The target is small ribosomal subunit protein uS17 from Helicobacter acinonychis.

Target sequence: MNTKEPHKRVVQGKVISKFAEKSAVILVERKVVHKKYRKIVKKFKKYTIHDQDNQVKVGDFVSAIECKPLSKTKSFTLKEILVVGV

Starting binder: SISPAAREFMRRFRAAADGFDAEGTLEALKNLDQFSNREQDRFIDVVIDIFEKHRDSERFKRMTERLIELLKENGMSPDLIQIFQVFYQAAFQ

Backbone model:
């Protein structure tokens, strides 16, 4: 199966690097509750995603869907380019 | 793995950025291209840490604005400029 199963996690973020062929790194922002200060803080998490056709560019806002791990750090694949970066 | 030179580069980048020194940060970034793709990816982790640390800092916000202008003025790669633009928007938008 080519890993577009809509079973669990979809992440969205901006592409921040294209260091390797068929791979992209996206920056995802999430809100977490800081236990000590009991306030919502914004945290960044980077995801390495598979981009089979090398479609994305740095600056694009994309969605990626969870798939079987392609490597130790790559278990998401490009689902859709939501906004093309300028 | 990460070479000693790349670790030193990352330490110098952190020091300049933590000191709100846009010129020093630019100078450190001129060395980024000499490192492997793996090392440059690890550098992204350093950038994440720095922006999370200074997220509420007006001084860091202004330093980042200045850094982006310096990157453009010094003809740095468009991809590198975009990295800092993305982080700036995410942190200070």
């Amino acid at each position: 199966m080519n890993t577009k199963e809509p079973h669990k996690r979809v992440v969205q973020g901006k592409v921040i690097s294209k260091f390797a062929e068929k791979s992209a790194v996206i920056l995802v922002e999430r809100k977490v509750v800081h236990k000590k200060y009991r306030k919502i803080v914004k945290k960044f998490k980077k995801y390495t995603i598979h981009d089979q056709d090398n479609q994305v560019k740095v600056g694009d806002f994309v969605s990626a869907i969870e798939c079987k791990p392609l490597s130790k750090t790559k278990s998401f694949t490009l689902k859709e380019i939501l906004v093309v970066g300028v | 793995s990460i070479s000693p030179a790349a670790r030193e580069f990352m330490r110098r980048f952190r020091a300049a950025a933590d000191g709100f020194d846009a010129e020093g940060t630019l100078e450190a970034l001129k060395n980024l291209d000499q490192f492997s793709n793996r090392e440059q990816d690890r550098f992204i982790d350093v950038v994440i840490d720095i922006f999370e640390k200074h997220r509420d800092s007006e001084r860091f916000k202004r330093m980042t604005e200045r850094l982006i202008e310096l990157l453009k003025e010094n003809g740095m790669s468009p991809d590198l400029i975009q990295i800092f633009q993305v982080f700036y928007q995410a942190a200070f938008q």

All structures and binding outcomes described here were predicted computationally, not measured.

## Arg55 to Gln

Introduced into the starting binder, Arg55 to Gln greatly improved predicted affinity. From its loop, the arginine had formed a salt bridge with target Glu29 and lain against target Lys42 and Phe44. Glutamine gave up Glu29 and Phe44 but kept both the packing on Lys42 and a hydrogen bond to its backbone. Elsewhere, binder Asp56 gained a salt bridge with target Lys39 and the backbone of binder Ala90 a hydrogen bond to Lys42, while binder Ile44 left target Ile16. The shorter, neutral side chain may have let the loop settle against this lysine-rich strand. This variant became the incumbent.

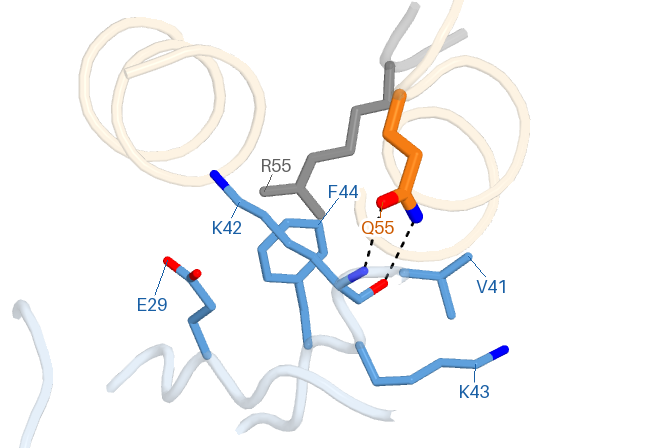
Arg55 to Gln, with the old side chain in gray, the new one in orange, and target Glu29, Val41, Lys42, Lys43 and Phe44 in blue. Dashes in these pictures mark polar contacts in a single prediction; the text goes by what most predictions agree on, which may be fewer bonds.

## Asp79 to Trp

Predicted affinity following Asp79 to Trp fell far below the incumbent's. The aspartate, in helix 5, had rested against Val58 in a target loop. The variant could not be placed reliably, so it is only an inference that the bulky indole lacked room there.

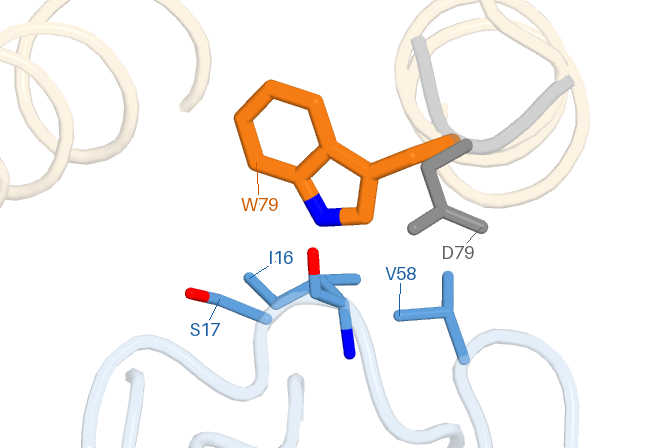
Asp79 to Trp, overlaid on the incumbent's pose beside target Ile16, Ser17 and Val58.

## Phe51 to Gln

Modelled binding under Phe51 to Gln was severely impaired. Both side chains at this helix 3 position only grazed target Phe44. Further off, binder Ile44 gained contact with target Lys46, and binder Asp79 lost target Val58. The ring may matter mainly for the binder's own packing, which a polar amide would support poorly.

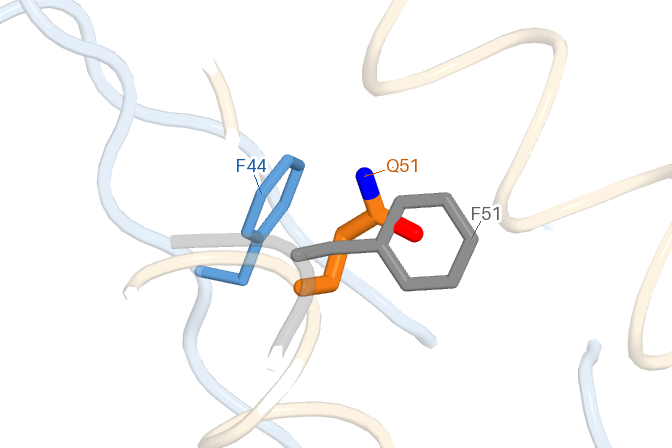
Phe51 to Gln, with target Phe44.

## Phe92 to Asp

Placed in helix 5, Phe92 to Asp gave a much weaker predicted affinity. The phenylalanine had merely brushed target Lys42, and aspartate found no lasting partner despite its complementary charge. Binder Ile48 also came away from target Phe44, suggesting that exchanging a hydrophobic ring for a charge disturbed how the helices were presented.

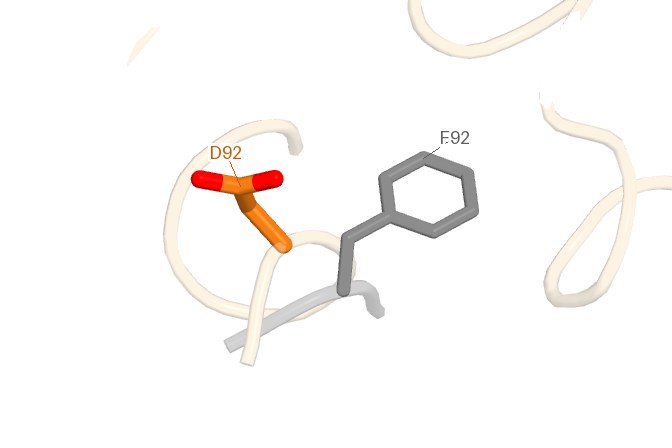
Phe92 to Asp, with no target residue near enough to be drawn.

## Gln55 to Trp

Relative to the incumbent, computed affinity decreased after Gln55 to Trp. The indole lay against target Val41 and Lys42, but the glutamine's hydrogen bond to the Lys42 backbone was gone. Added nonpolar contact apparently did not repay the loss of a polar partner for the target's main chain.

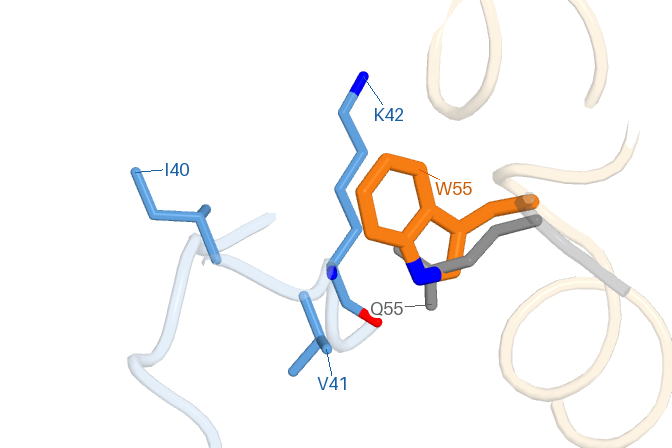
Gln55 to Trp, with target Ile40, Val41 and Lys42.

## Ala91 to Glu

Binding with Ala91 to Glu was predicted to be far weaker. This helix 5 alanine had sat just within reach of target Lys42 and Phe44. Glutamate might in principle pair with the lysine, but no dependable arrangement of the complex emerged. A long, charged side chain may be hard to fit so near the aromatic ring.

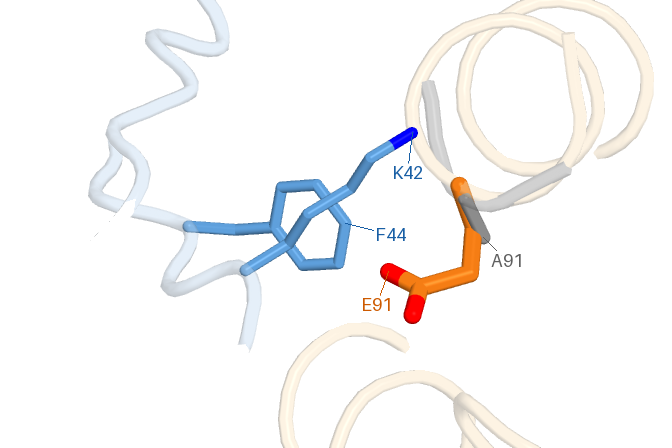
Ala91 to Glu, superimposed on the incumbent's pose with target Lys42 and Phe44.

## Val86 to Ala

Introduced into helix 5, Val86 to Ala badly compromised predicted affinity. The valine had packed against Lys14 and Ile16 on a target strand, and without it the binder's position became uncertain. A lone methyl group probably cannot cover the isoleucine and the lysine's aliphatic stem as the branched valine did.

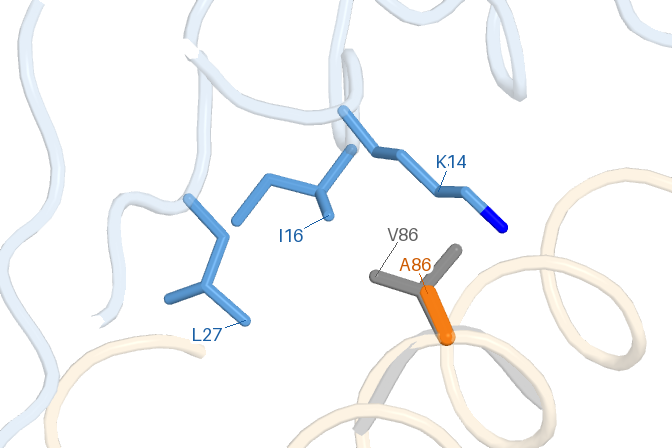
Val86 to Ala, overlaid on the incumbent's pose with target Lys14, Ile16 and Leu27.

## Gln55 to Phe

Expected affinity following Gln55 to Phe was lower than the incumbent's. Like tryptophan, phenylalanine leaned on target Val41 and Lys42 and forfeited the backbone hydrogen bond. Binder Ile44 gained contact with target Lys46, to no net benefit. The agreement between these aromatic substitutions suggests that the loop was better served by hydrogen bonding than by extra surface.

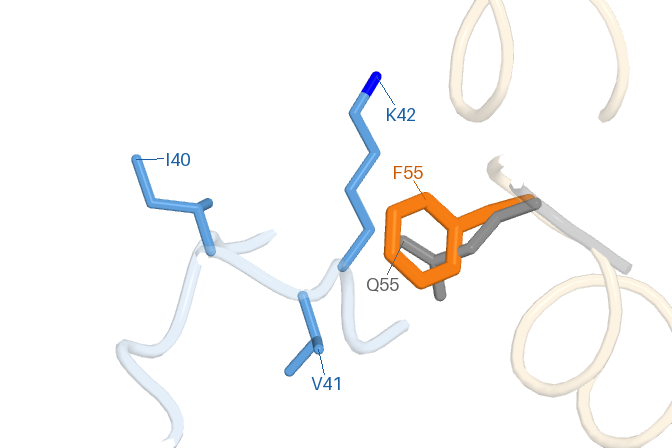
Gln55 to Phe, with target Ile40, Val41 and Lys42.

## Glu52 to Val

Predicted binding under Glu52 to Val was strongly impaired. From helix 3, the glutamate had stretched along target Lys43 and Phe44 and hydrogen bonded to the Phe44 backbone. Valine's side chain cannot make that bond, and its branching is less comfortable in a helix. Either could have contributed, but the modelled complex was too uncertain to say.

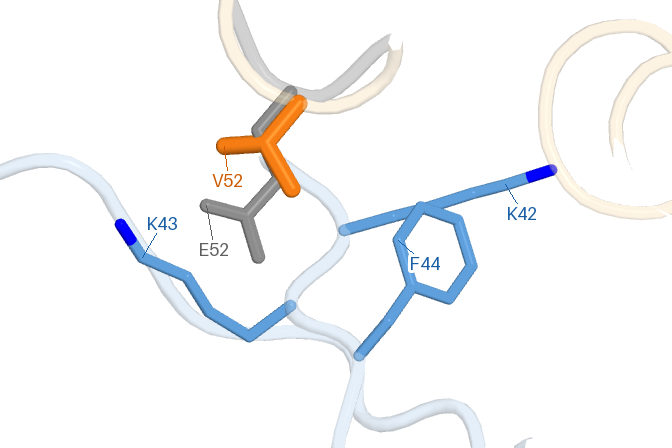
Glu52 to Val, with target Lys42, Lys43 and Phe44.

## Ile48 to Trp

Built into helix 3, Ile48 to Trp gave a far lower computed affinity. The isoleucine had nestled among target Leu27, Phe44 and Lys46, on the face of the sheet. No convincing binding mode was found with tryptophan, plausibly because its rigid rings overfilled a space that isoleucine already fitted.

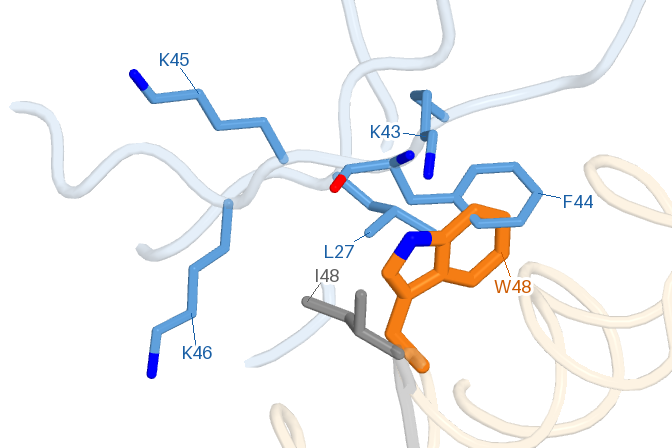
Ile48 to Trp, laid onto the incumbent's pose with target Leu27 and Lys43 through Lys46.

## Glu52 to Ala

With the incumbent as reference, predicted affinity decreased following Glu52 to Ala. Alanine still touched target Phe44, but lost the hydrogen bond to its backbone and the contact with target Lys43. The penalty was smaller than with valine, perhaps because alanine at least favors the helix.

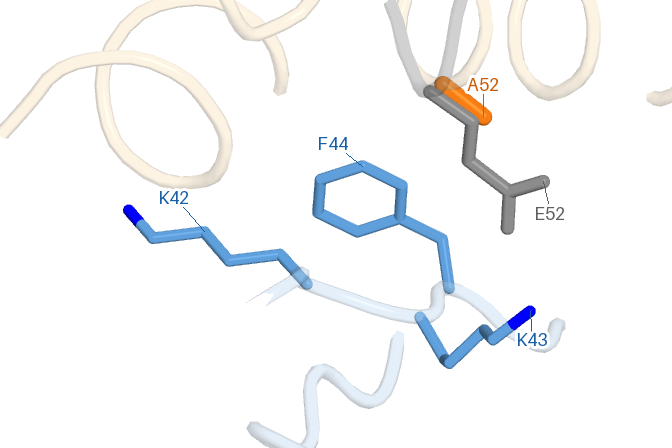
Glu52 to Ala, with target Lys42, Lys43 and Phe44.

## Glu52 to Asp

Modelled binding suffered heavily under Glu52 to Asp, and the complex was left poorly defined. Keeping the charge was evidently not enough. Being a methylene shorter, aspartate may fail to reach the backbone of target Phe44 while still bringing a carboxylate into the interface. It is also a poorer helix former, which could help explain why it fared worse than alanine.

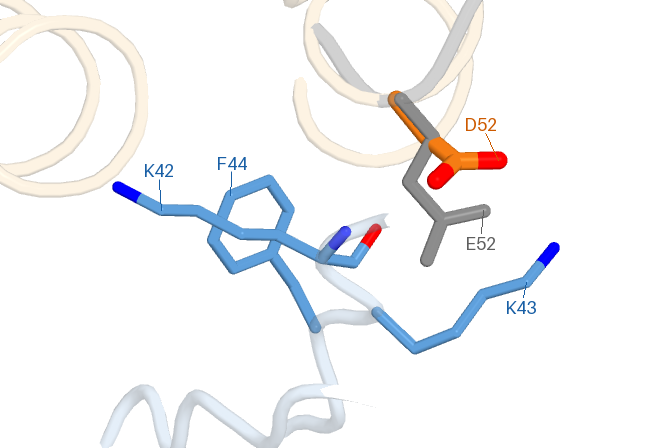
Glu52 to Asp, superimposed on the incumbent's pose with target Lys42, Lys43 and Phe44.

## Phe51 to Ile

Introduced into the binder, Phe51 to Ile sharply reduced predicted affinity. Contact with target Phe44 stayed marginal, while binder Ile48 lost its hold on that same ring. Since glutamine and isoleucine were both costly, position 51 seems to need the size or shape of phenylalanine, though its direct target contacts do not explain why.

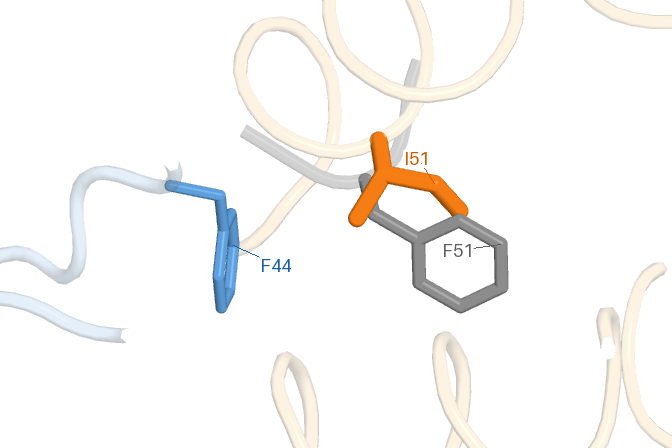
Phe51 to Ile, with target Phe44.

## Ala91 to Gly

Computed affinity after Ala91 to Gly dropped below the incumbent's. Where alanine had only skimmed target Lys42 and Phe44, the glycine backbone hydrogen bonded to Lys42, so the contacts do not account for the loss. Glycine's flexibility may have loosened the end of helix 5.

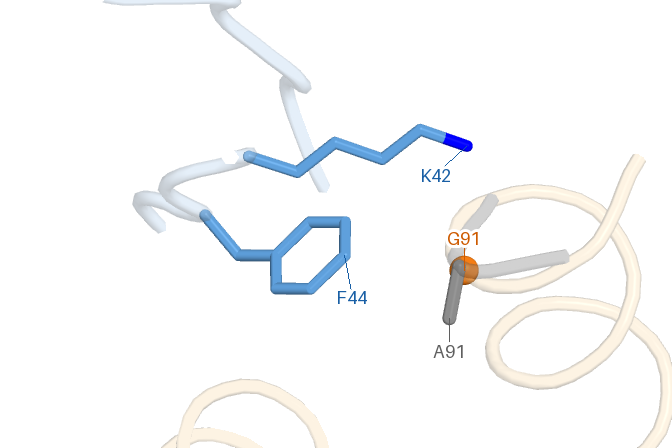
Ala91 to Gly, with target Lys42 and Phe44.

## Gln40 to Lys

Predicted binding under Gln40 to Lys was improved. In the incumbent, this helix 3 glutamine had made no persistent contact with the target, whereas lysine lay against Phe19 in a target loop. Its methylene chain suits an aromatic face, and its charge might add a cation-pi attraction. This variant, which retained Gln55, became the incumbent.

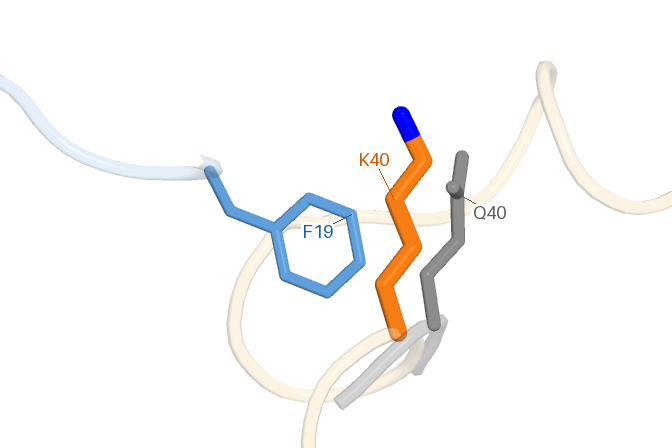
Gln40 to Lys, with target Phe19.

## Ile83 to Met

Added to the new incumbent, Ile83 to Met gave a higher predicted affinity. The helix 5 isoleucine had hardly reached target Ile16 and Val58, but methionine packed against Ile16, probably helped by its longer, more flexible chain. At target Phe19, binder Ile44 gained packing while binder Asn37 lost its hydrogen bond to the backbone. The mutation was carried forward with Lys40 and Gln55.

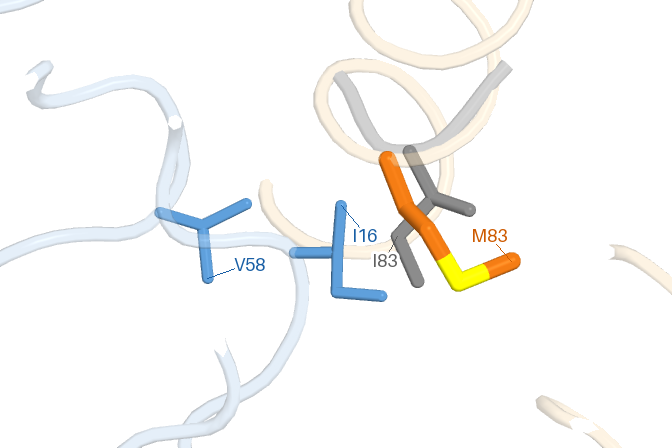
Ile83 to Met, with target Ile16 and Val58.

## Gln89 to Met

Expected affinity following Gln89 to Met stayed about level with the incumbent's. The helix 5 glutamine had hydrogen bonded to target Lys14, and methionine made no stable contact in its place. That bond seems to have been worth little, perhaps because water can satisfy the lysine equally well. The incumbent kept Gln89.

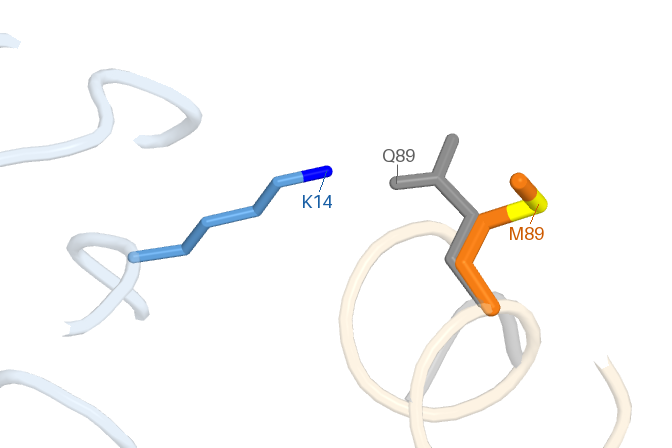
Gln89 to Met, with target Lys14.

## The final design and what the target wants

The best design of the series combined Arg55 to Gln, Gln40 to Lys and Ile83 to Met. Its predicted binding was far better than that of the starting binder, and its interface was modelled with confidence.

Final binder: SISPAAREFMRRFRAAADGFDAEGTLEALKNLDQFSNREKDRFIDVVIDIFEKHQDSERFKRMTERLIELLKENGMSPDLIQMFQVFYQAAFQ

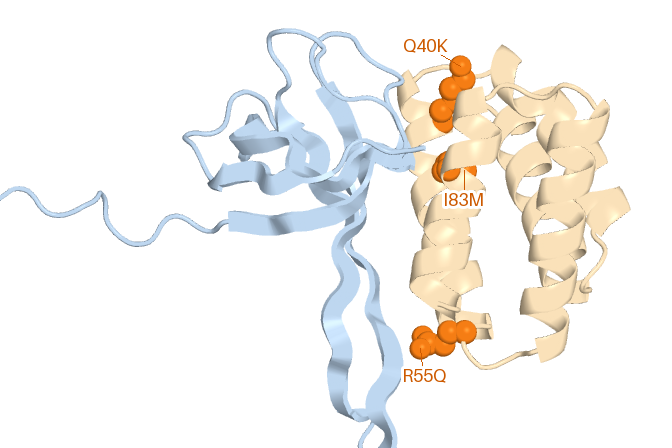
The final complex, with the target in pale blue, the binder in pale orange, and binder Lys40, Gln55 and Met83 as orange spheres.

The predictions favored closely fitted hydrophobic side chains over the target's sheet. Binder Ile48 covered target Leu27 and Phe44, while binder Met83, Val86 and Phe87 gathered around target Ile16. Beside this patch, lysine was preferred to glutamine at binder position 40, against target Phe19.

They also favored polar side chains able to reach the target's main chain: glutamate at binder position 52 for target Phe44, and glutamine at 55 for target Lys42. Binder Asp41 and Asp45 paired with target Lys46, and binder Asp56 with target Lys39, although no mutation tested these acids directly. The hydrogen bond from binder Gln89 appeared dispensable.

On the binder, the predictions argued against tryptophan at 48 or 79, aromatic rings or arginine at 55, shortening Glu52 and trimming Val86. They also favored keeping Phe51, Ala91 and Phe92, which had little direct contact with the target but may hold the binding helices in shape.